Scientist: On this DUF695 domain-containing protein from Sphingomonas, exposed hydrophobic side chains lie among charged ones. How can a nanobody cover the former while accommodating the latter?

The target is MSDVGPDADGWLFLTSAAGETPIIARVRAQPPSEVEREENPDLVVIRWPFEAEAGAFPGEDLLAEMTAFEEQLFAAMDHDGWGTGVAVITANGAREWRIYTQDFERFQEGLNEALAGAAPYPLEFATFEDPDWTAYTELTRGTA

The starting nanobody, numbered sequentially, is EVQLVESGGGLVQAGGSLRLSCVASGIRSPLYVMAWYRQPPGNERDWVATITPINIDYADSVKGRFTVSRDNAKNTLYLQMNSLEPEDTATYYCWDFLYLIWGQGTLVTVSS

Predicted complex (target, then binder):
Amino acid sequence: MSDVGPDADGWLFLTSAAGETPIIARVRAQPPSEVEREENPDLVVIRWPFEAEAGAFPGEDLLAEMTAFEEQLFAAMDHDGWGTGVAVITANGAREWRIYTQDFERFQEGLNEALAGAAPYPLEFATFEDPDWTAYTELTRGTA
Amino acid sequence: EVQLVESGGGLVQAGGSLRLSCVASGIRSPLYVMAWYRQPPGNERDWVATITPINIDYADSVKGRFTVSRDNAKNTLYLQMNSLEPEDTATYYCWDFLYLIWGQGTLVTVSS
Repeated sequence: MSDVGPDADGWLFLTSAAGETPIIARVRAQPPSEVEREENPDLVVIRWPFEAEAGAFPGEDLLAEMTAFEEQLFAAMDHDGWGTGVAVITANGAREWRIYTQDFERFQEGLNEALAGAAPYPLEFATFEDPDWTAYTELTRGTA
Repeated sequence: EVQLVESGGGLVQAGGSLRLSCVASGIRSPLYVMAWYRQPPGNERDWVATITPINIDYADSVKGRFTVSRDNAKNTLYLQMNSLEPEDTATYYCWDFLYLIWGQGTLVTVSS
């Protein structure tokens, strides 16, 4: 994965491909401390699938909806401390937000409160034990 | 270290079948979003199929002939290839969308 963007606000902008499939990512630039890894051993992947041709990106209206969700998510995590975002990846007909958290139940409670009263977004969730932050370090390999 | 290793490639006559495997090692969690790609000789890697936790999508050229499945107990992704045609000749790669890594590939040759 290539580093092609400025490091604004602690994020790297990366573009790459898996074969013909383009990958666009924002990835947190600052690696975690040992304390941060120990306190946040669980990885949550929030996935928003969308109707797209292979490799296509969201249209303007969908992107605006995704941005509104992302702003709510990151604001709530910053305010209440139940997660830390490490990547936003668009590829293969989906956008993903990748978050480390101290546990899934706290993450779920925080997200549900943050989205209370909002229209339901079409989100899928996957959770992983990743105490070494391997999924993050693989994204940043070659940029460090 | 996370690694993907494909196997099951070989020489087969047109109309035949092969089953490819992709074993993921060095992971502590179930497989997430995985895909098969193939690279015909002298060409770029083409998408073949993607499996997510809830869905499987196929390229039009392989629909009805290829089937993806997984065995979470073995951390293994499978590609069942039936009714093979010479145009299916390629090196087949698995791809992991969580770690953004490739396997090393397995060669499939379909003779006419």

Colleague: All structures and binding effects here are computed, not measured. Initially, the binder's CDR1 lies against target F128, while CDR3 pairs its backbone with target R98 and reaches the helix carrying A135.

Scientist: What does I54V+W95M+Y99N do?

Colleague: It ranks far lower, with no reliable pose. Binder I54 touches target E124, W95 covers target A18 and I23, and Y99 lies along the helix. Shrinking all three probably sacrifices packing.

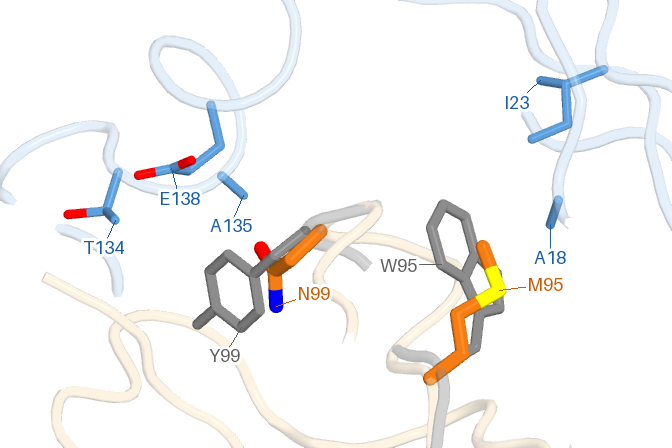
Y99N and W95M overlaid on the parent pose near target A18, I23 and E138, with old side chains gray, new ones orange and target residues blue. These views use one predicted model apiece and draw its polar contacts as dashes; some don't hold up in repeat predictions, and the text doesn't count them.

Scientist: And R28F+Y32F+Y99R?

Colleague: Predicted affinity decreases sharply, and placement is uncertain. The binder loses the Y32 hydroxyl that bonds to target E96, R28 against target P131, and the Y99 ring. Any could matter.

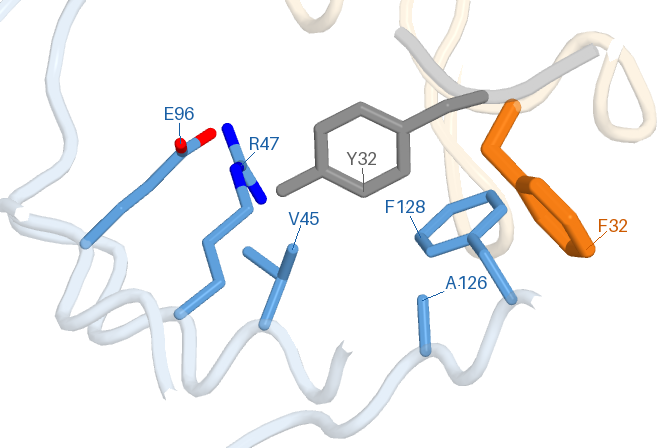
Y32F overlaid on the parent pose near target E96 and F128.

Scientist: How about W95V+L98E+L100F?

Colleague: It comes out far behind in the prediction, without a dependable pose. Binder L98 sits against target F128 and A135, where burying a carboxylate would likely be costly, though both neighboring mutations also alter packing.

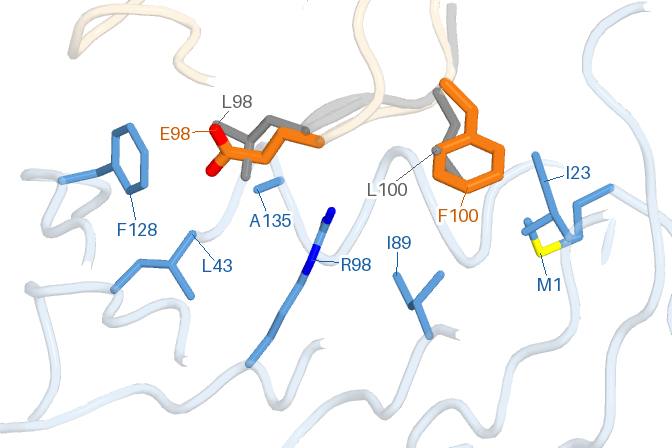
L100F and L98E overlaid on the parent pose near target I23, F128 and A135.

Scientist: What about S29N+V33E+L100M?

Colleague: It ranks higher and becomes the parent sequence. In CDR1, N29 adds a hydrogen bond to target E129's backbone. E33 forms a salt bridge with target R47, which valine only grazed, despite target E96's nearby negative charge. Flexible M100 keeps target L139 and trades M1 for I23 and I89. The gain may be shared.

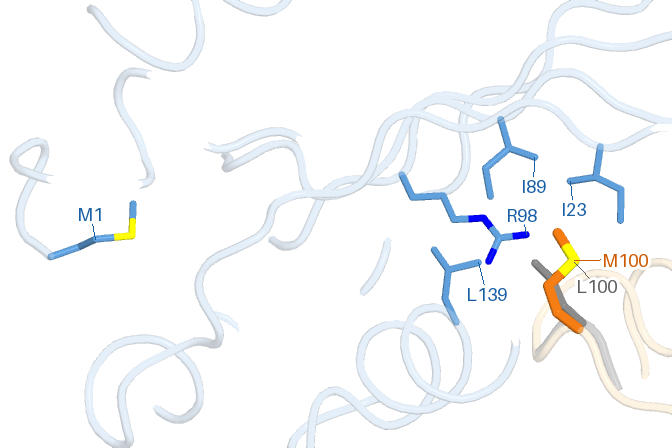
L100M near target I23, I89 and L139.

Scientist: From there, N29D+P30V+L98S?

Colleague: That is predicted to be very damaging, and the pose is unresolved. Serine probably cannot replace binder L98's hydrophobic bulk, while D29 adds negative charge near an acidic stretch of the target.

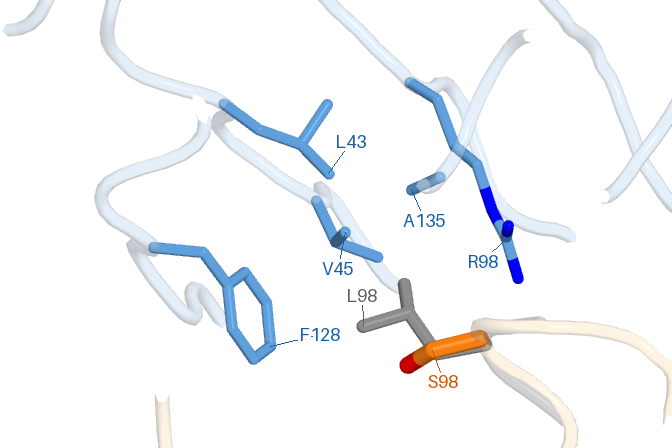
L98S overlaid on the parent pose near target F128 and A135.

Scientist: And N29S+E33G+Y99F?

Colleague: It ranks much lower. Binder F99 retains the helix contacts, but S29 lacks the backbone hydrogen bond, and G33 gives up target R47 and N92. The missing salt bridge is a plausible cause.

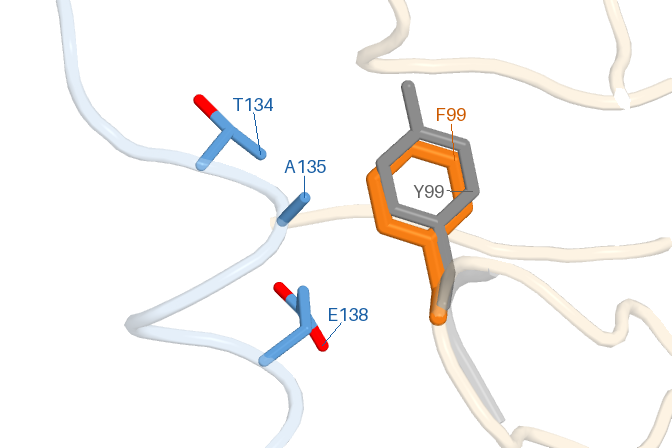
Y99F beside target T134, A135 and E138.

Scientist: What happens with N29S+I54V+I56T?

Colleague: Predicted affinity is essentially unchanged, so the parent sequence stays. Here binder S29 does bond to target E129's backbone, suggesting either small polar residue can serve. In CDR2, V54 loosens from target E124 and T56 makes no lasting contact.

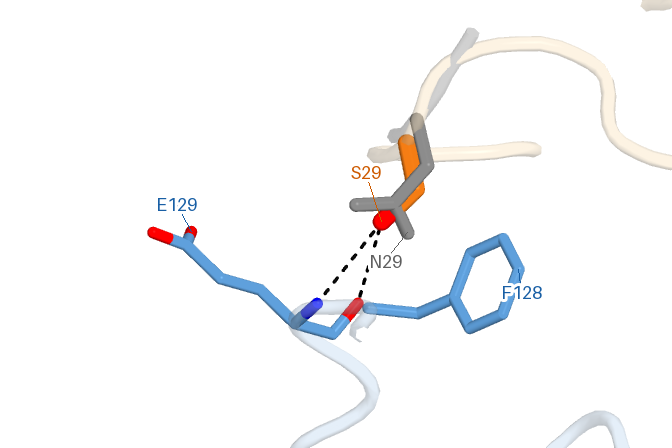
N29S beside target F128 and E129.

Scientist: How does E33K+L98Y+Y99S fare?

Colleague: It is predicted to destabilize the complex greatly, leaving no trustworthy pose. Binder K33 would face target R47 with like charge, Y98 may crowd the leucine's space, and S99 offers the helix little surface.

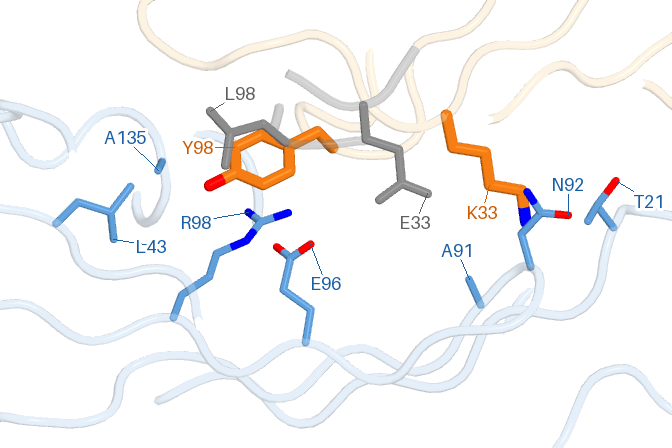
L98Y and E33K overlaid on the parent pose near target E96, R98 and A135.

Scientist: And Y32W+T52L+F97H?

Colleague: This design comes out ahead in the prediction and is the new parent sequence. Binder W32 still covers target A126 and F128 but loses tyrosine's hydrogen bond to E96. Binder H97 supplies one instead, plausibly suiting that acid better than phenylalanine. L52, like threonine, only brushes target R47.

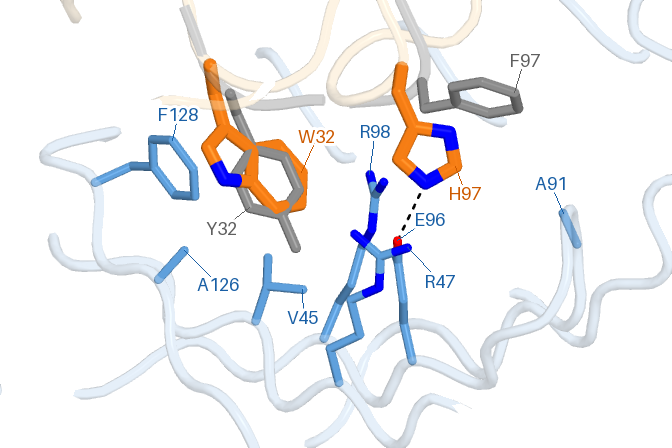
Y32W and F97H near target E96, A126 and F128.

Scientist: What about N29V+W32F+M100L?

Colleague: Predicted affinity decreases steeply. Binder V29 cannot hydrogen-bond through its side chain, L100 misses target I89, and F32 offers a smaller ring. Binder E33's salt bridge also disappears, so the damage may spread beyond the mutations.

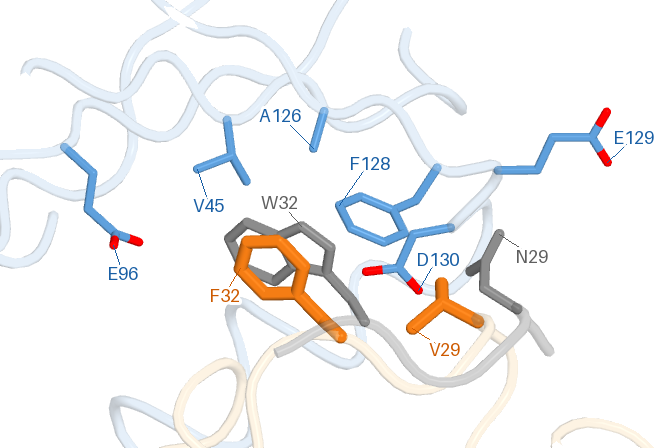
W32F and N29V near target A126, F128 and E129.

Scientist: And N29I+L52I+Y99H?

Colleague: It ranks lower. Binder I29 touches target F128 and D130 but loses the E129 bond, and I52 leaves the target. Binder H99 bonds to target T134 while losing A135. Those exchanges apparently fall short.

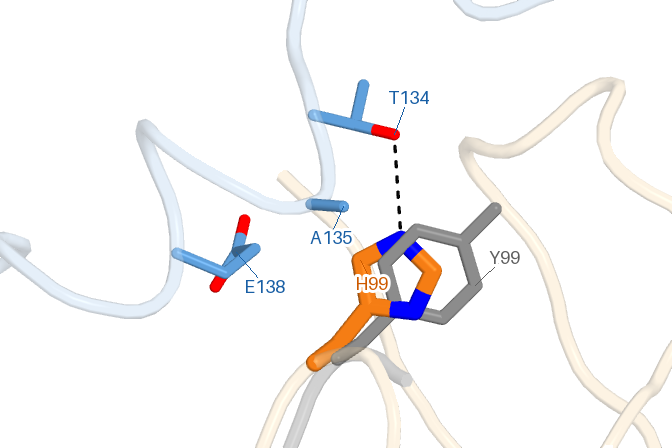
Y99H beside target T134, A135 and E138.

Scientist: What does R28N+E33A+Y99S give?

Colleague: A large predicted loss, with no convincing placement. Alanine cannot pair with target R47, and shortening binder R28 and Y99 probably strips packing from the target's P131 loop and helix.

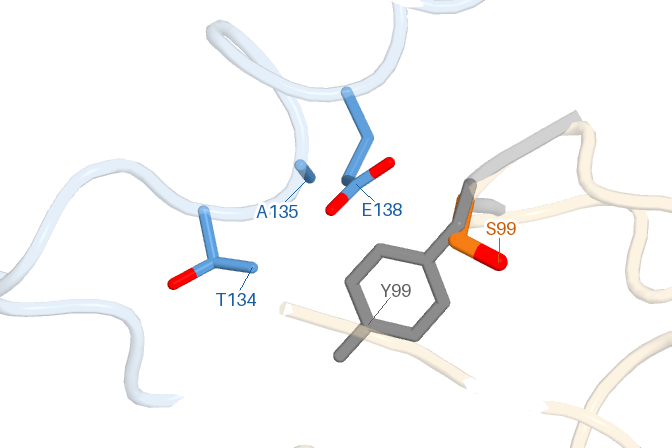
Y99S overlaid on the parent pose near target T134, A135 and E138.

Scientist: How about N29S+W32Y+P53G?

Colleague: It falls behind in the prediction. Binder S29 and Y32 preserve their predecessors' contacts, and position 53 stays off the target, yet E33's salt bridge is lost. A smaller ring or more flexible CDR2 might be responsible.

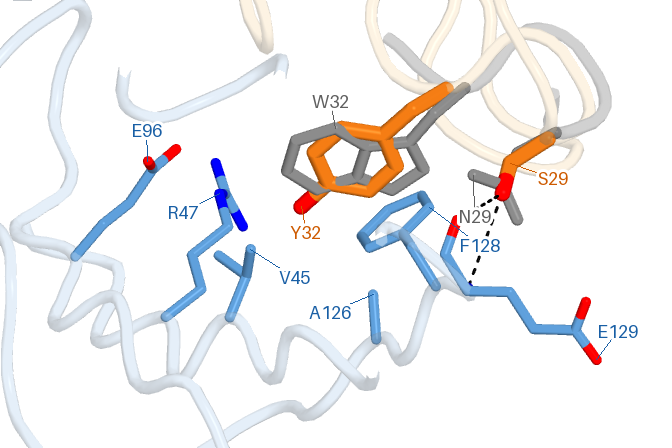
W32Y and N29S near target R47, F128 and E129.

Scientist: And W32F+W95M+H97Y?

Colleague: It ranks far lower. Binder F32 keeps its partners, but M95 scarcely reaches target I23, and Y97 shifts to target A91 and N92, abandoning the E96 hydrogen bond. Both losses may contribute.

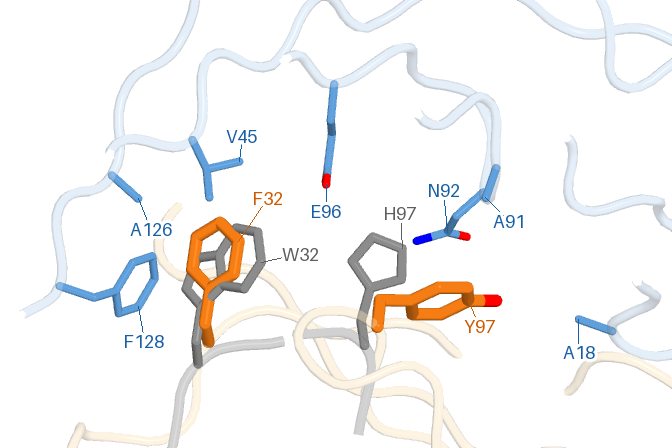
H97Y and W32F near target N92, E96 and F128.

Scientist: What about P30E+P53N+I54V?

Colleague: It is predicted to be advantageous and becomes the parent sequence. None of these binder positions steadily touches the target before or after, so contacts don't explain it. Replacing the prolines might let the loops settle differently.

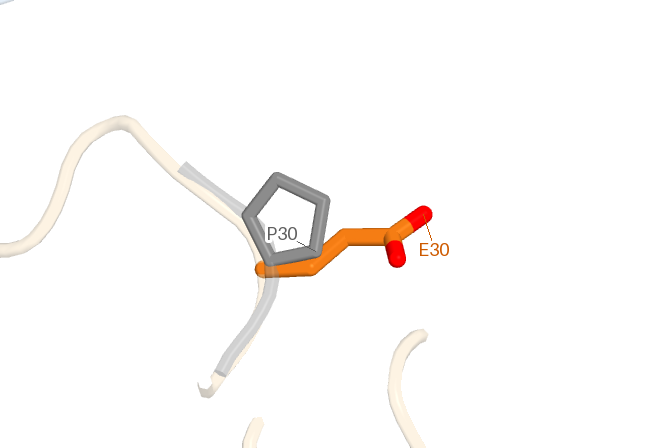
P30E, with no target residue close enough to draw.

Scientist: Then R28K+L52F+M100F?

Colleague: Predicted affinity decreases. Binder K28 retains the salt bridge to target D132 but loses arginine's packing on E129 and P131. F52 still only skims target R47. Binder F100 adds contact with target R98, while W32 loses target V45, perhaps reflecting a poorer overall fit.

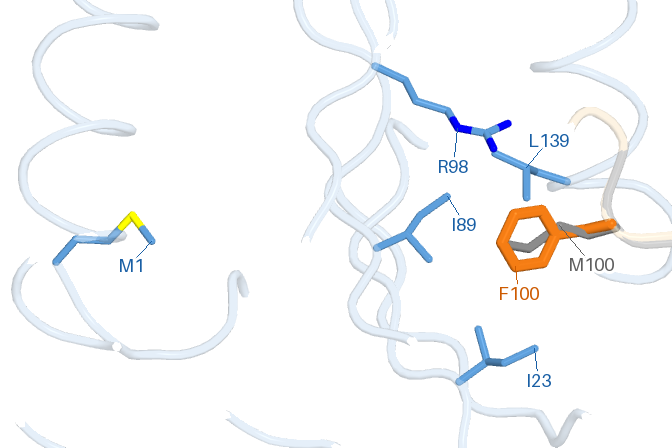
M100F near target I23, I89, R98 and L139.

Scientist: And R28K+L98R+I101T?

Colleague: It ranks much lower, and its pose is undetermined. Binder I101 is peripheral. Likelier trouble is putting arginine into binder L98's hydrophobic spot beside the target's own R98.

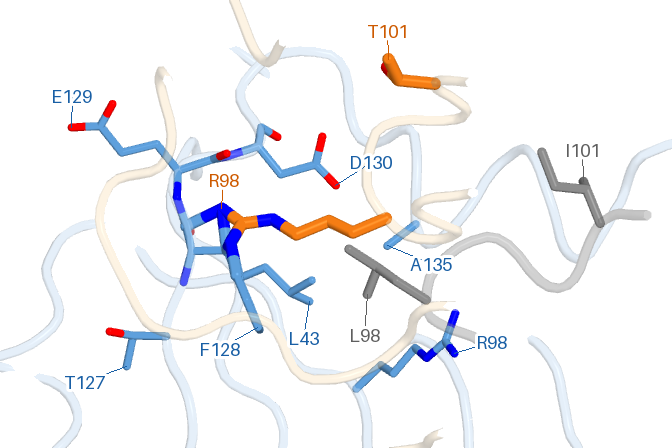
L98R and I101T overlaid on the parent pose near target R98, F128 and A135.

Scientist: How does N29M+E33Q+Y99H do?

Colleague: It is predicted to be strongly damaging. Binder H99 keeps the helix contacts, but M29 loses the bond to target E129 and neutral Q33 hardly engages target R47. Binder R28's salt bridge goes too, suggesting CDR1 loses its polar anchors.

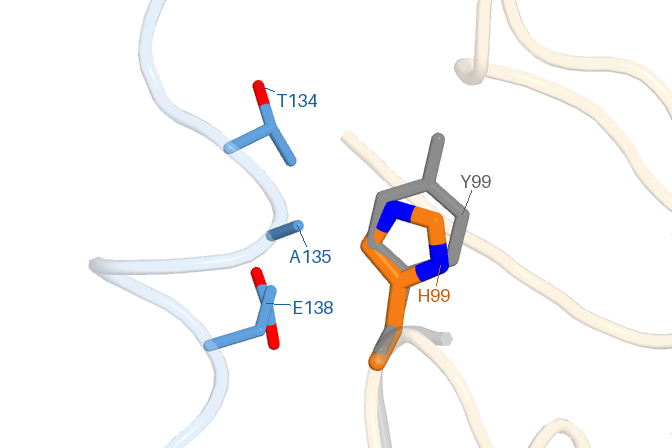
Y99H against target T134, A135 and E138.

Scientist: Which design is best overall?

Colleague: The one carrying S29N+P30E+Y32W+V33E+T52L+P53N+I54V+F97H+L100M, which ranks far higher than the start and has a confidently predicted interface.

Its sequence is EVQLVESGGGLVQAGGSLRLSCVASGIRNELWEMAWYRQPPGNERDWVATILNVNIDYADSVKGRFTVSRDNAKNTLYLQMNSLEPEDTATYYCWDHLYMIWGQGTLVTVSS

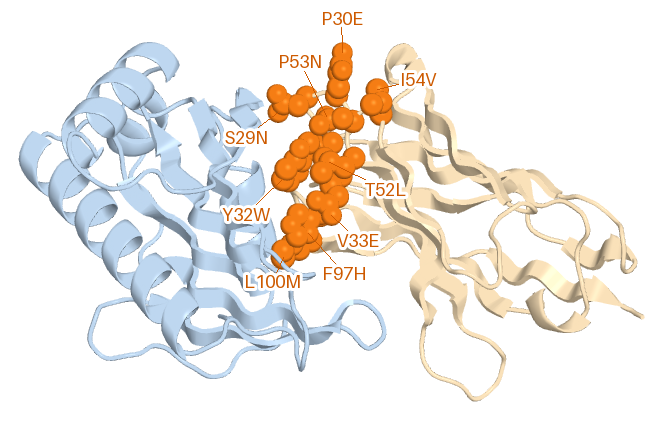
The final complex, target pale blue and binder pale orange, with mutated side chains as orange spheres.

Scientist: So what does this target want?

Colleague: The predictions favor a hydrophobic core: binder W32 and L98 around target F128, W95 and M100 on target I23, and Y99 along the helix. They favor polar partners around it: binder R28 for target D132, asparagine or serine at 29 for target E129's backbone, E33 for target R47, and H97 for target E96. Designs that shrink binder W95, replace L98 or Y99, remove E33's charge or make position 29 hydrophobic all rank lower. Those are the changes to avoid, although each comes with other mutations, so its individual cost remains an inference.